# Fitting a minibinder to a fungal SnoaL-like protein

A phenylalanine sits in a loop just past a helix of our target, a SnoaL-like domain-containing protein from the fungal family Nectriaceae. Around it lie small hydrophobic side chains, a few charges and several prolines. The structures and outcomes described here all come from a structural model, so they are plausible predictions that no measurement has checked.

The target sequence: MRFQAISLVMGVFSSIVSAEPLFRERPNPPNCPPRPVSPQQQRVIWESFFHKFFVERNATGAVLEFFAEDYIQHNPDVLSGRDVAAKALSFMSPETINITVINRGKEGDIAFVYAQWDIFSLPRPNANVDMFRFNGSCIQEHWDVIQPWPVNATNPLAMW

The starting minibinder, 63 residues long: MEEEVKELFESLTESNRIPLEYMFNQEIRQFKYDHGDTTDEEKIDEFLRRFLKFADDFLRKNQ

That phenylalanine is the target's F91. The binder lays its helix 2 across the site, while helix 3 reaches F91 and the target loop from S121 to R124. Each variant makes one replacement in the template, meaning the best design so far, and is compared with it. Below, residues numbered under 64 are the binder's, and higher numbers are the target's.

## The middle of helix 2

What does Y22H do in the middle of the binder's helix 2? It is predicted to be very harmful. The tyrosine rests against the target's V78, L89 and F91, whereas with histidine the model cannot settle on a reliable complex. A smaller, more polar ring probably covers this hydrophobic patch poorly.

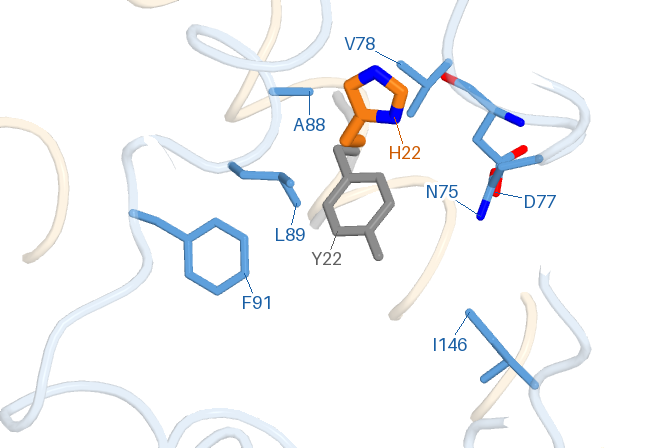
Y22H overlaid on the template's pose near V78, L89 and F91, with the old side chain gray, the new one orange and target residues blue. Here and below, any dashes link polar atoms that lie close in one sampled model; the text counts only contacts that most of the models share.

How does I18D fare, one turn earlier? Computed binding goes down sharply. I18 lies against K87 and A88 on the target's helix, and the aspartate variant has no convincing placement. A nearby lysine might seem to invite an acid, but much of a lysine is hydrocarbon, which likely makes isoleucine the better neighbor.

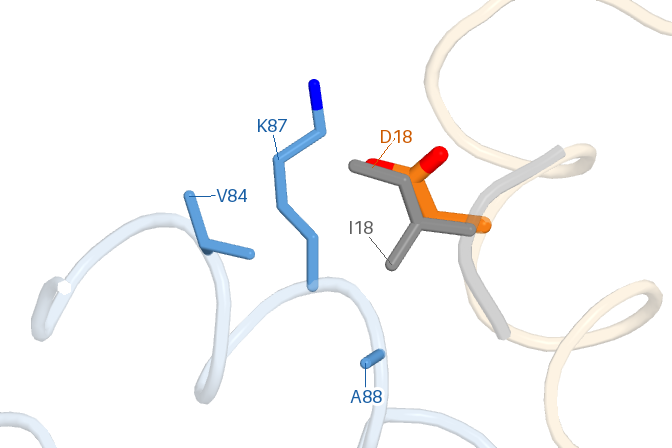
I18D beside the target's V84, K87 and A88.

## The edges of the site

What about Y33W, at the far end of helix 2? This variant ranks about level with the template, which stays in place. Tyrosine touches the target's P148 and P150, while tryptophan keeps P148 and trades P150 for Q147. Aromatic faces sit well against proline rings, and the larger one appears to make an even exchange.

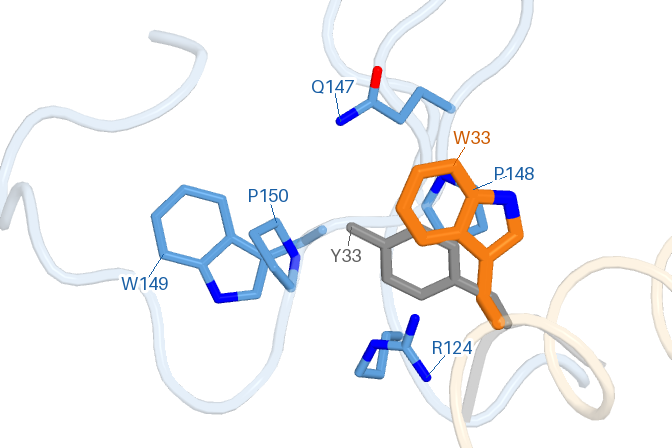
W33 in place of Y33, with the target's Q147, P148 and P150.

What follows from R50E, a charge reversal on helix 3? The variant is expected to be a weaker binder. Arginine leans on the target's P123, but glutamate finds no lasting partner. The binder also shifts, and its F54 comes away from F91. The long arginine side chain may help hold helix 3 in position.

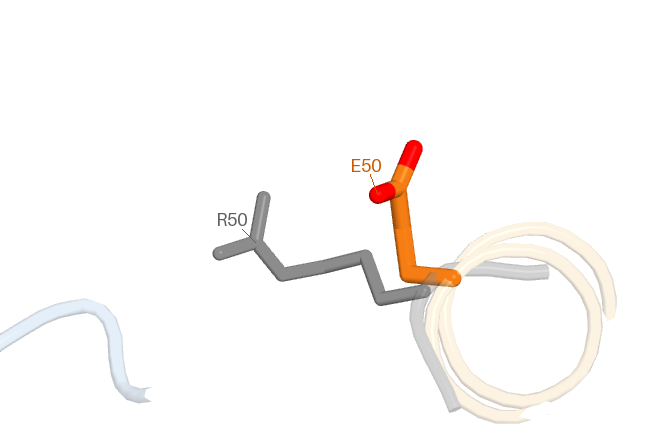
R50E, with the old binder overlaid on the new pose and no target residue near enough to draw.

Does S15K, near the start of helix 2, make a difference? It is predicted to be harmless but no help, so serine stays. Both side chains only graze the target's K87. With so little contact, even an added positive charge seems to matter little.

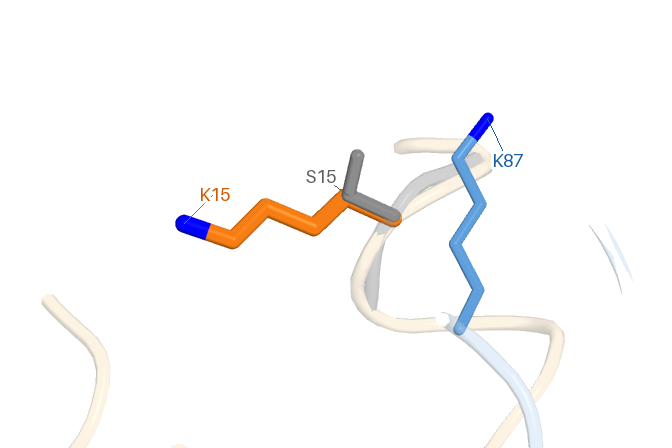
S15K next to the target's K87.

## The binding face of helix 2

How does Y22R compare with the template? It ranks far lower. Where tyrosine covers the target's V78, L89 and F91, arginine leaves the model without a trustworthy pose. Together with histidine, this suggests that the patch wants a broad, mostly nonpolar ring, and that length is no substitute.

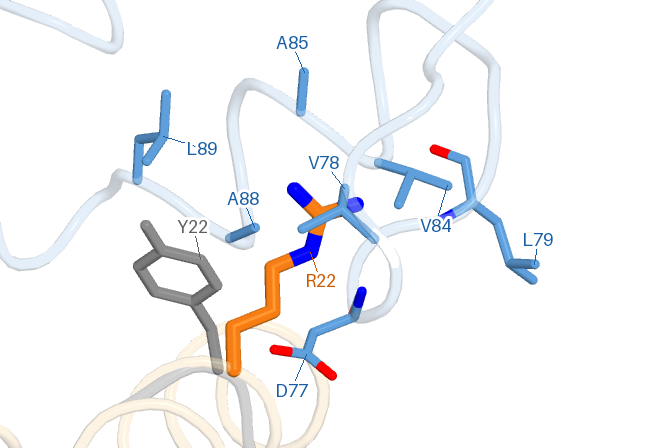
Y22R overlaid on the template's pose, near the target's D77, V78 and L89.

What happens with Q30E, farther along the same helix? Computed binding goes down. Glutamine nestles among the target's L122, P123 and P148, and forms hydrogen bonds with N126 and the backbone of R124. Glutamate retains only P148. The binder's Y22 gains D77, but M23 loses L122 and Y33 loses P148. Although glutamate has nearly the same shape as glutamine, it is charged and cannot donate a hydrogen bond, which may be why it fits worse.

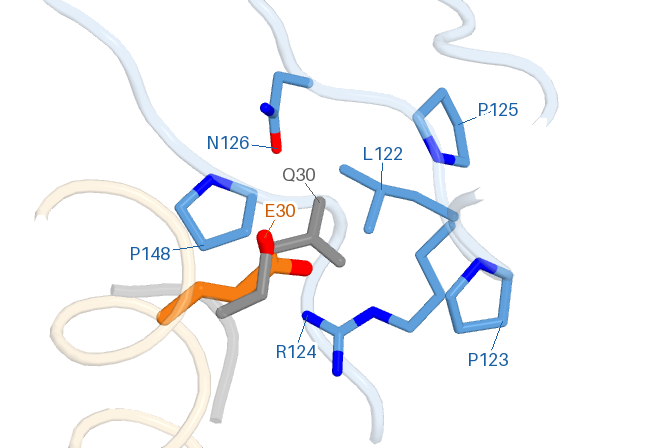
Q30E among the target's L122, P123, R124, N126 and P148.

And P19T, early in helix 2? The replacement is predicted to be severely damaging. Proline sits against the target's K87 and A88, and with threonine no dependable binding arrangement emerges. The compact nonpolar ring may suit this spot, or its rigidity may shape the start of the helix. This variant cannot separate the two ideas.

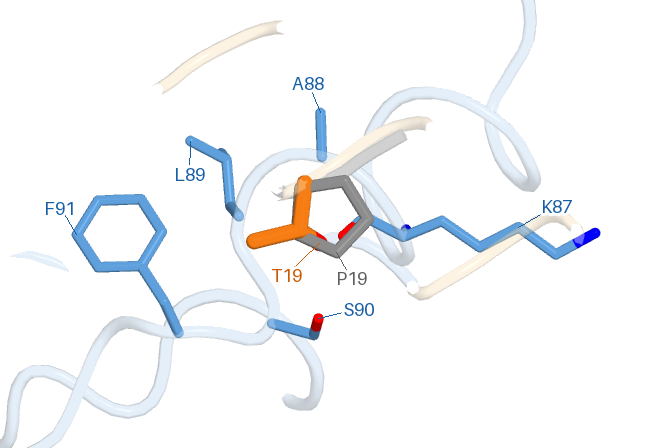
P19T overlaid on the template's pose, beside the target's K87 and A88.

## The proline-rich side of the target

What comes of Y33D, which puts a small acid at the end of helix 2? It is predicted to be tolerated, with no real gain, and the template is unchanged. The tyrosine's contacts with the target's P148 and P150 give way to a salt bridge with R124, and the binder's Q26 now meets L122. These new interactions plausibly offset the lost ring.

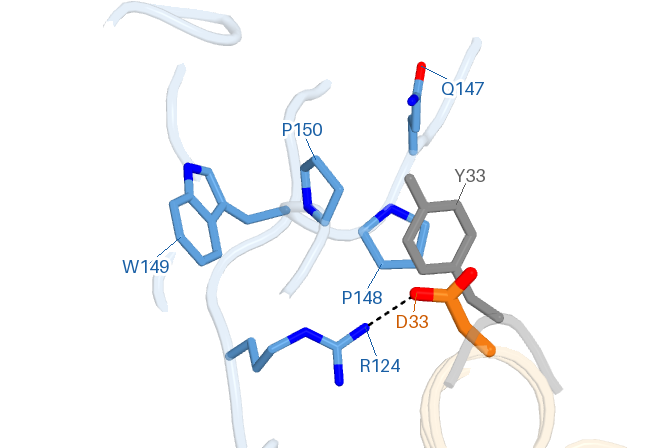
Y33D with the target's R124, P148 and P150.

Where does Q30H, a turn back along the helix, end up? It ranks higher and becomes the template. Histidine keeps glutamine's contacts with the target's L122, P123 and P148, along with the hydrogen bond to N126. It rests against R124 instead of bonding to its backbone. Nearby, the binder's Q26 gains L122 and R29 gains P148. A flat ring that can still donate a hydrogen bond seems to fill this niche well, offering what glutamate cannot.

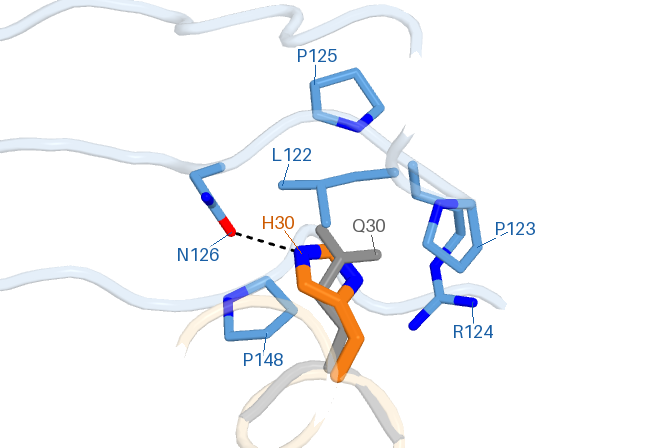
Q30H surrounded by the target's L122, P123, R124, N126 and P148.

How does the new template respond to R29E, right next door? The change is predicted to be harmful. Arginine forms a salt bridge with the target's D77 and lies against P148, while glutamate loses the bridge and hardly reaches the proline. Poorer packing and a negative charge in the neighborhood of D77 could both contribute.

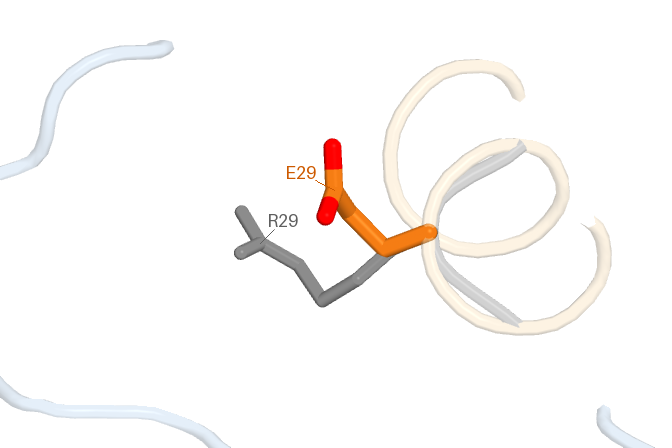
R29E, with the old binder overlaid on the new pose and no target residue within drawing range.

## The contact surfaces of helices 2 and 3

What is the effect of F54L on helix 3? Computed binding falls. Phenylalanine touches the target's F91 and S121, but leucine reaches only S121, and the binder moves. Its E27 gains a hydrogen bond to S121, yet M23 parts from I119 and L122, and R50 from P123. The contact between the two phenylalanines probably steadies the surrounding interface.

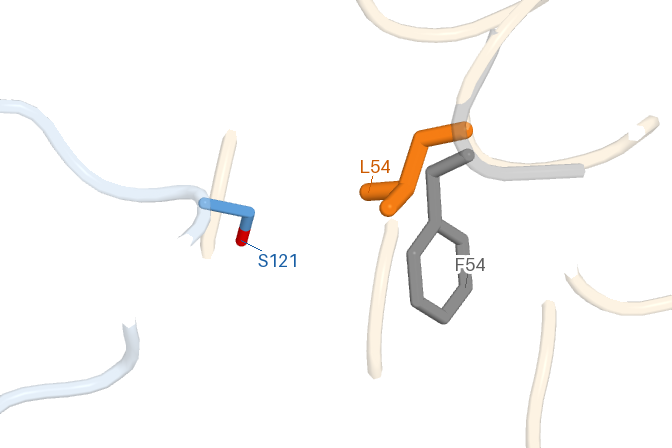
F54L near the target's S121, with the old binder overlaid on the new pose.

Back on helix 2, what does R29M bring? It is predicted to be advantageous, and it joins H30 in the template. Methionine gives up arginine's salt bridge to the target's D77, keeps P148 and adds I146. The bridge is therefore dispensable in the model. Exposed ion pairs compete with water and often contribute little, so a flexible nonpolar chain against isoleucine and proline may be worth more. Glutamate supplies neither the bridge nor this packing.

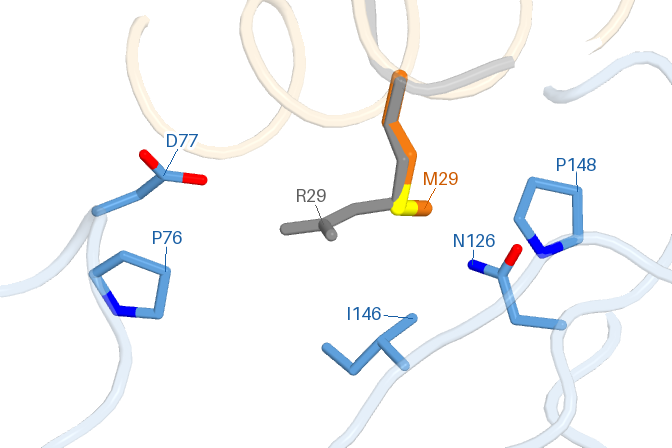
R29M with the target's D77, I146 and P148.

How does M23F do in the center of helix 2? This variant is expected to bind more weakly. Methionine fits among the target's F91, I119 and L122. Phenylalanine keeps I119 and L122 and picks up S121, but loses F91. The binder's Y22 also lets go of L89, and Q26 of L122. A rigid ring seems less able than methionine to adapt to this space without disturbing its neighbors.

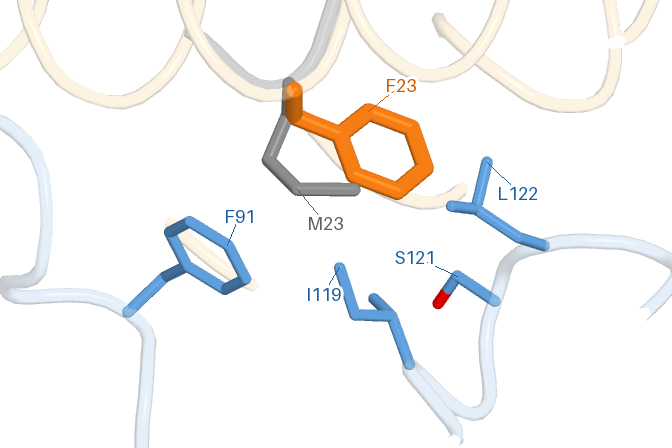
M23F among the target's F91, I119, S121 and L122.

What does Y33L do at the end of that helix? It ranks lower. In the current template, tyrosine spans the target's Q147, P148 and P150, whereas leucine touches only P148. Leucine apparently lacks both the breadth of an aromatic ring and the compensating salt bridge of aspartate, although tryptophan and aspartate were tested on an earlier template.

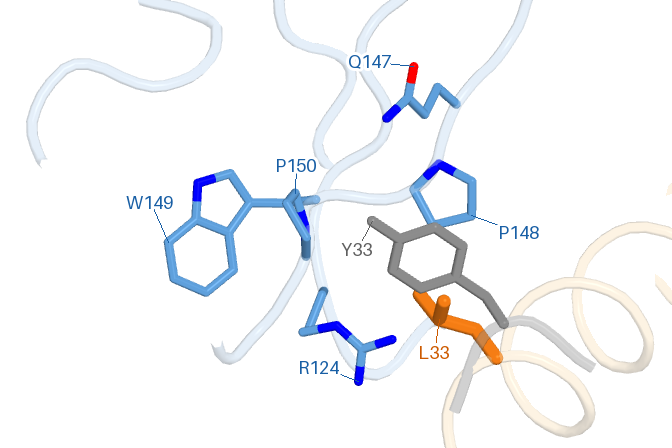
Y33L beside the target's Q147, P148 and P150.

What happens when I18D is made in the template carrying M29 and H30? Again it is predicted to be very damaging. This time there is a pose to inspect: aspartate still touches the target's K87 but loses isoleucine's contact with A88. The binder's P19 also leaves K87, and E14 loses its salt bridge to that lysine, though it is no longer close to the like-charged D83. The isoleucine appears to secure this whole end of the interface.

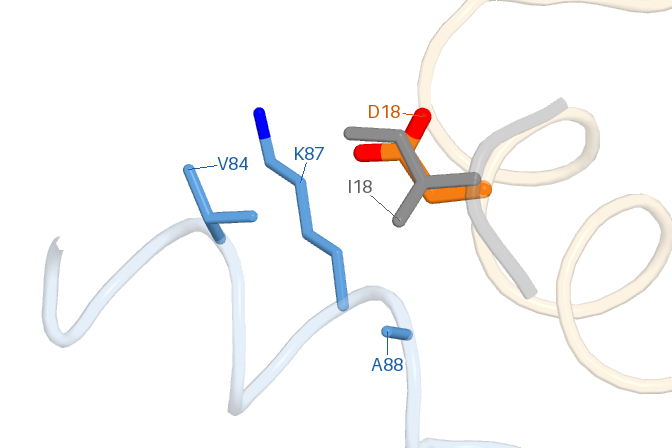
I18D in the updated template, with the target's V84, K87 and A88.

## What this target wants

The best design overall carries R29M+Q30H. It ranks far higher than the starting binder, and the model is confident in its interface.

Its sequence: MEEEVKELFESLTESNRIPLEYMFNQEIMHFKYDHGDTTDEEKIDEFLRRFLKFADDFLRKNQ

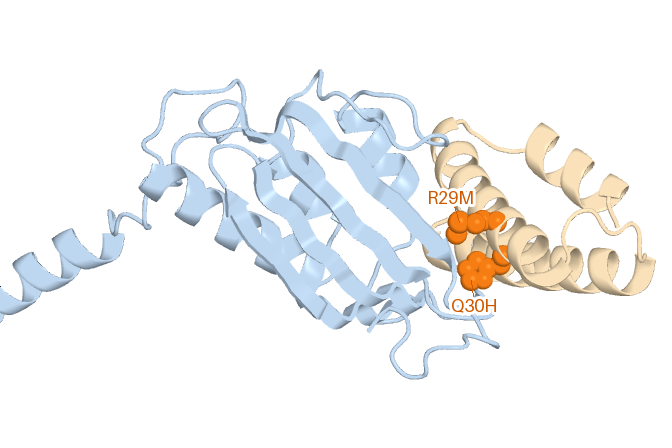
The final complex, with the target pale blue, the binder pale orange and the side chains changed by R29M+Q30H as orange spheres.

The predictions favor a largely nonpolar anchor on helix 2. The binder's I18 and P19 lie against the target's K87 and A88, and Y22 covers V78, L89 and F91. The steepest predicted losses come from polar or charged replacements at these positions. Around the target's F91, the model prefers a flexible methionine at binder position 23 and an aromatic ring at 54, with a long arginine at 50 reaching the neighboring loop.

On the proline-rich side, the predictions favor histidine at 30, combining close packing with a hydrogen bond to the target's N126, and methionine at 29, against I146 and P148. Position 33 accepts a large aromatic or an aspartate that pairs with R124, while position 15 seems to matter little.

The model argues against acids at 18, 29, 30 and 50, against histidine or arginine at 22, and against threonine at 19. Being hydrophobic is not enough either, since phenylalanine at 23 and leucine at 33 or 54 all lower computed binding. Each side chain needs a shape that matches its own patch of the target.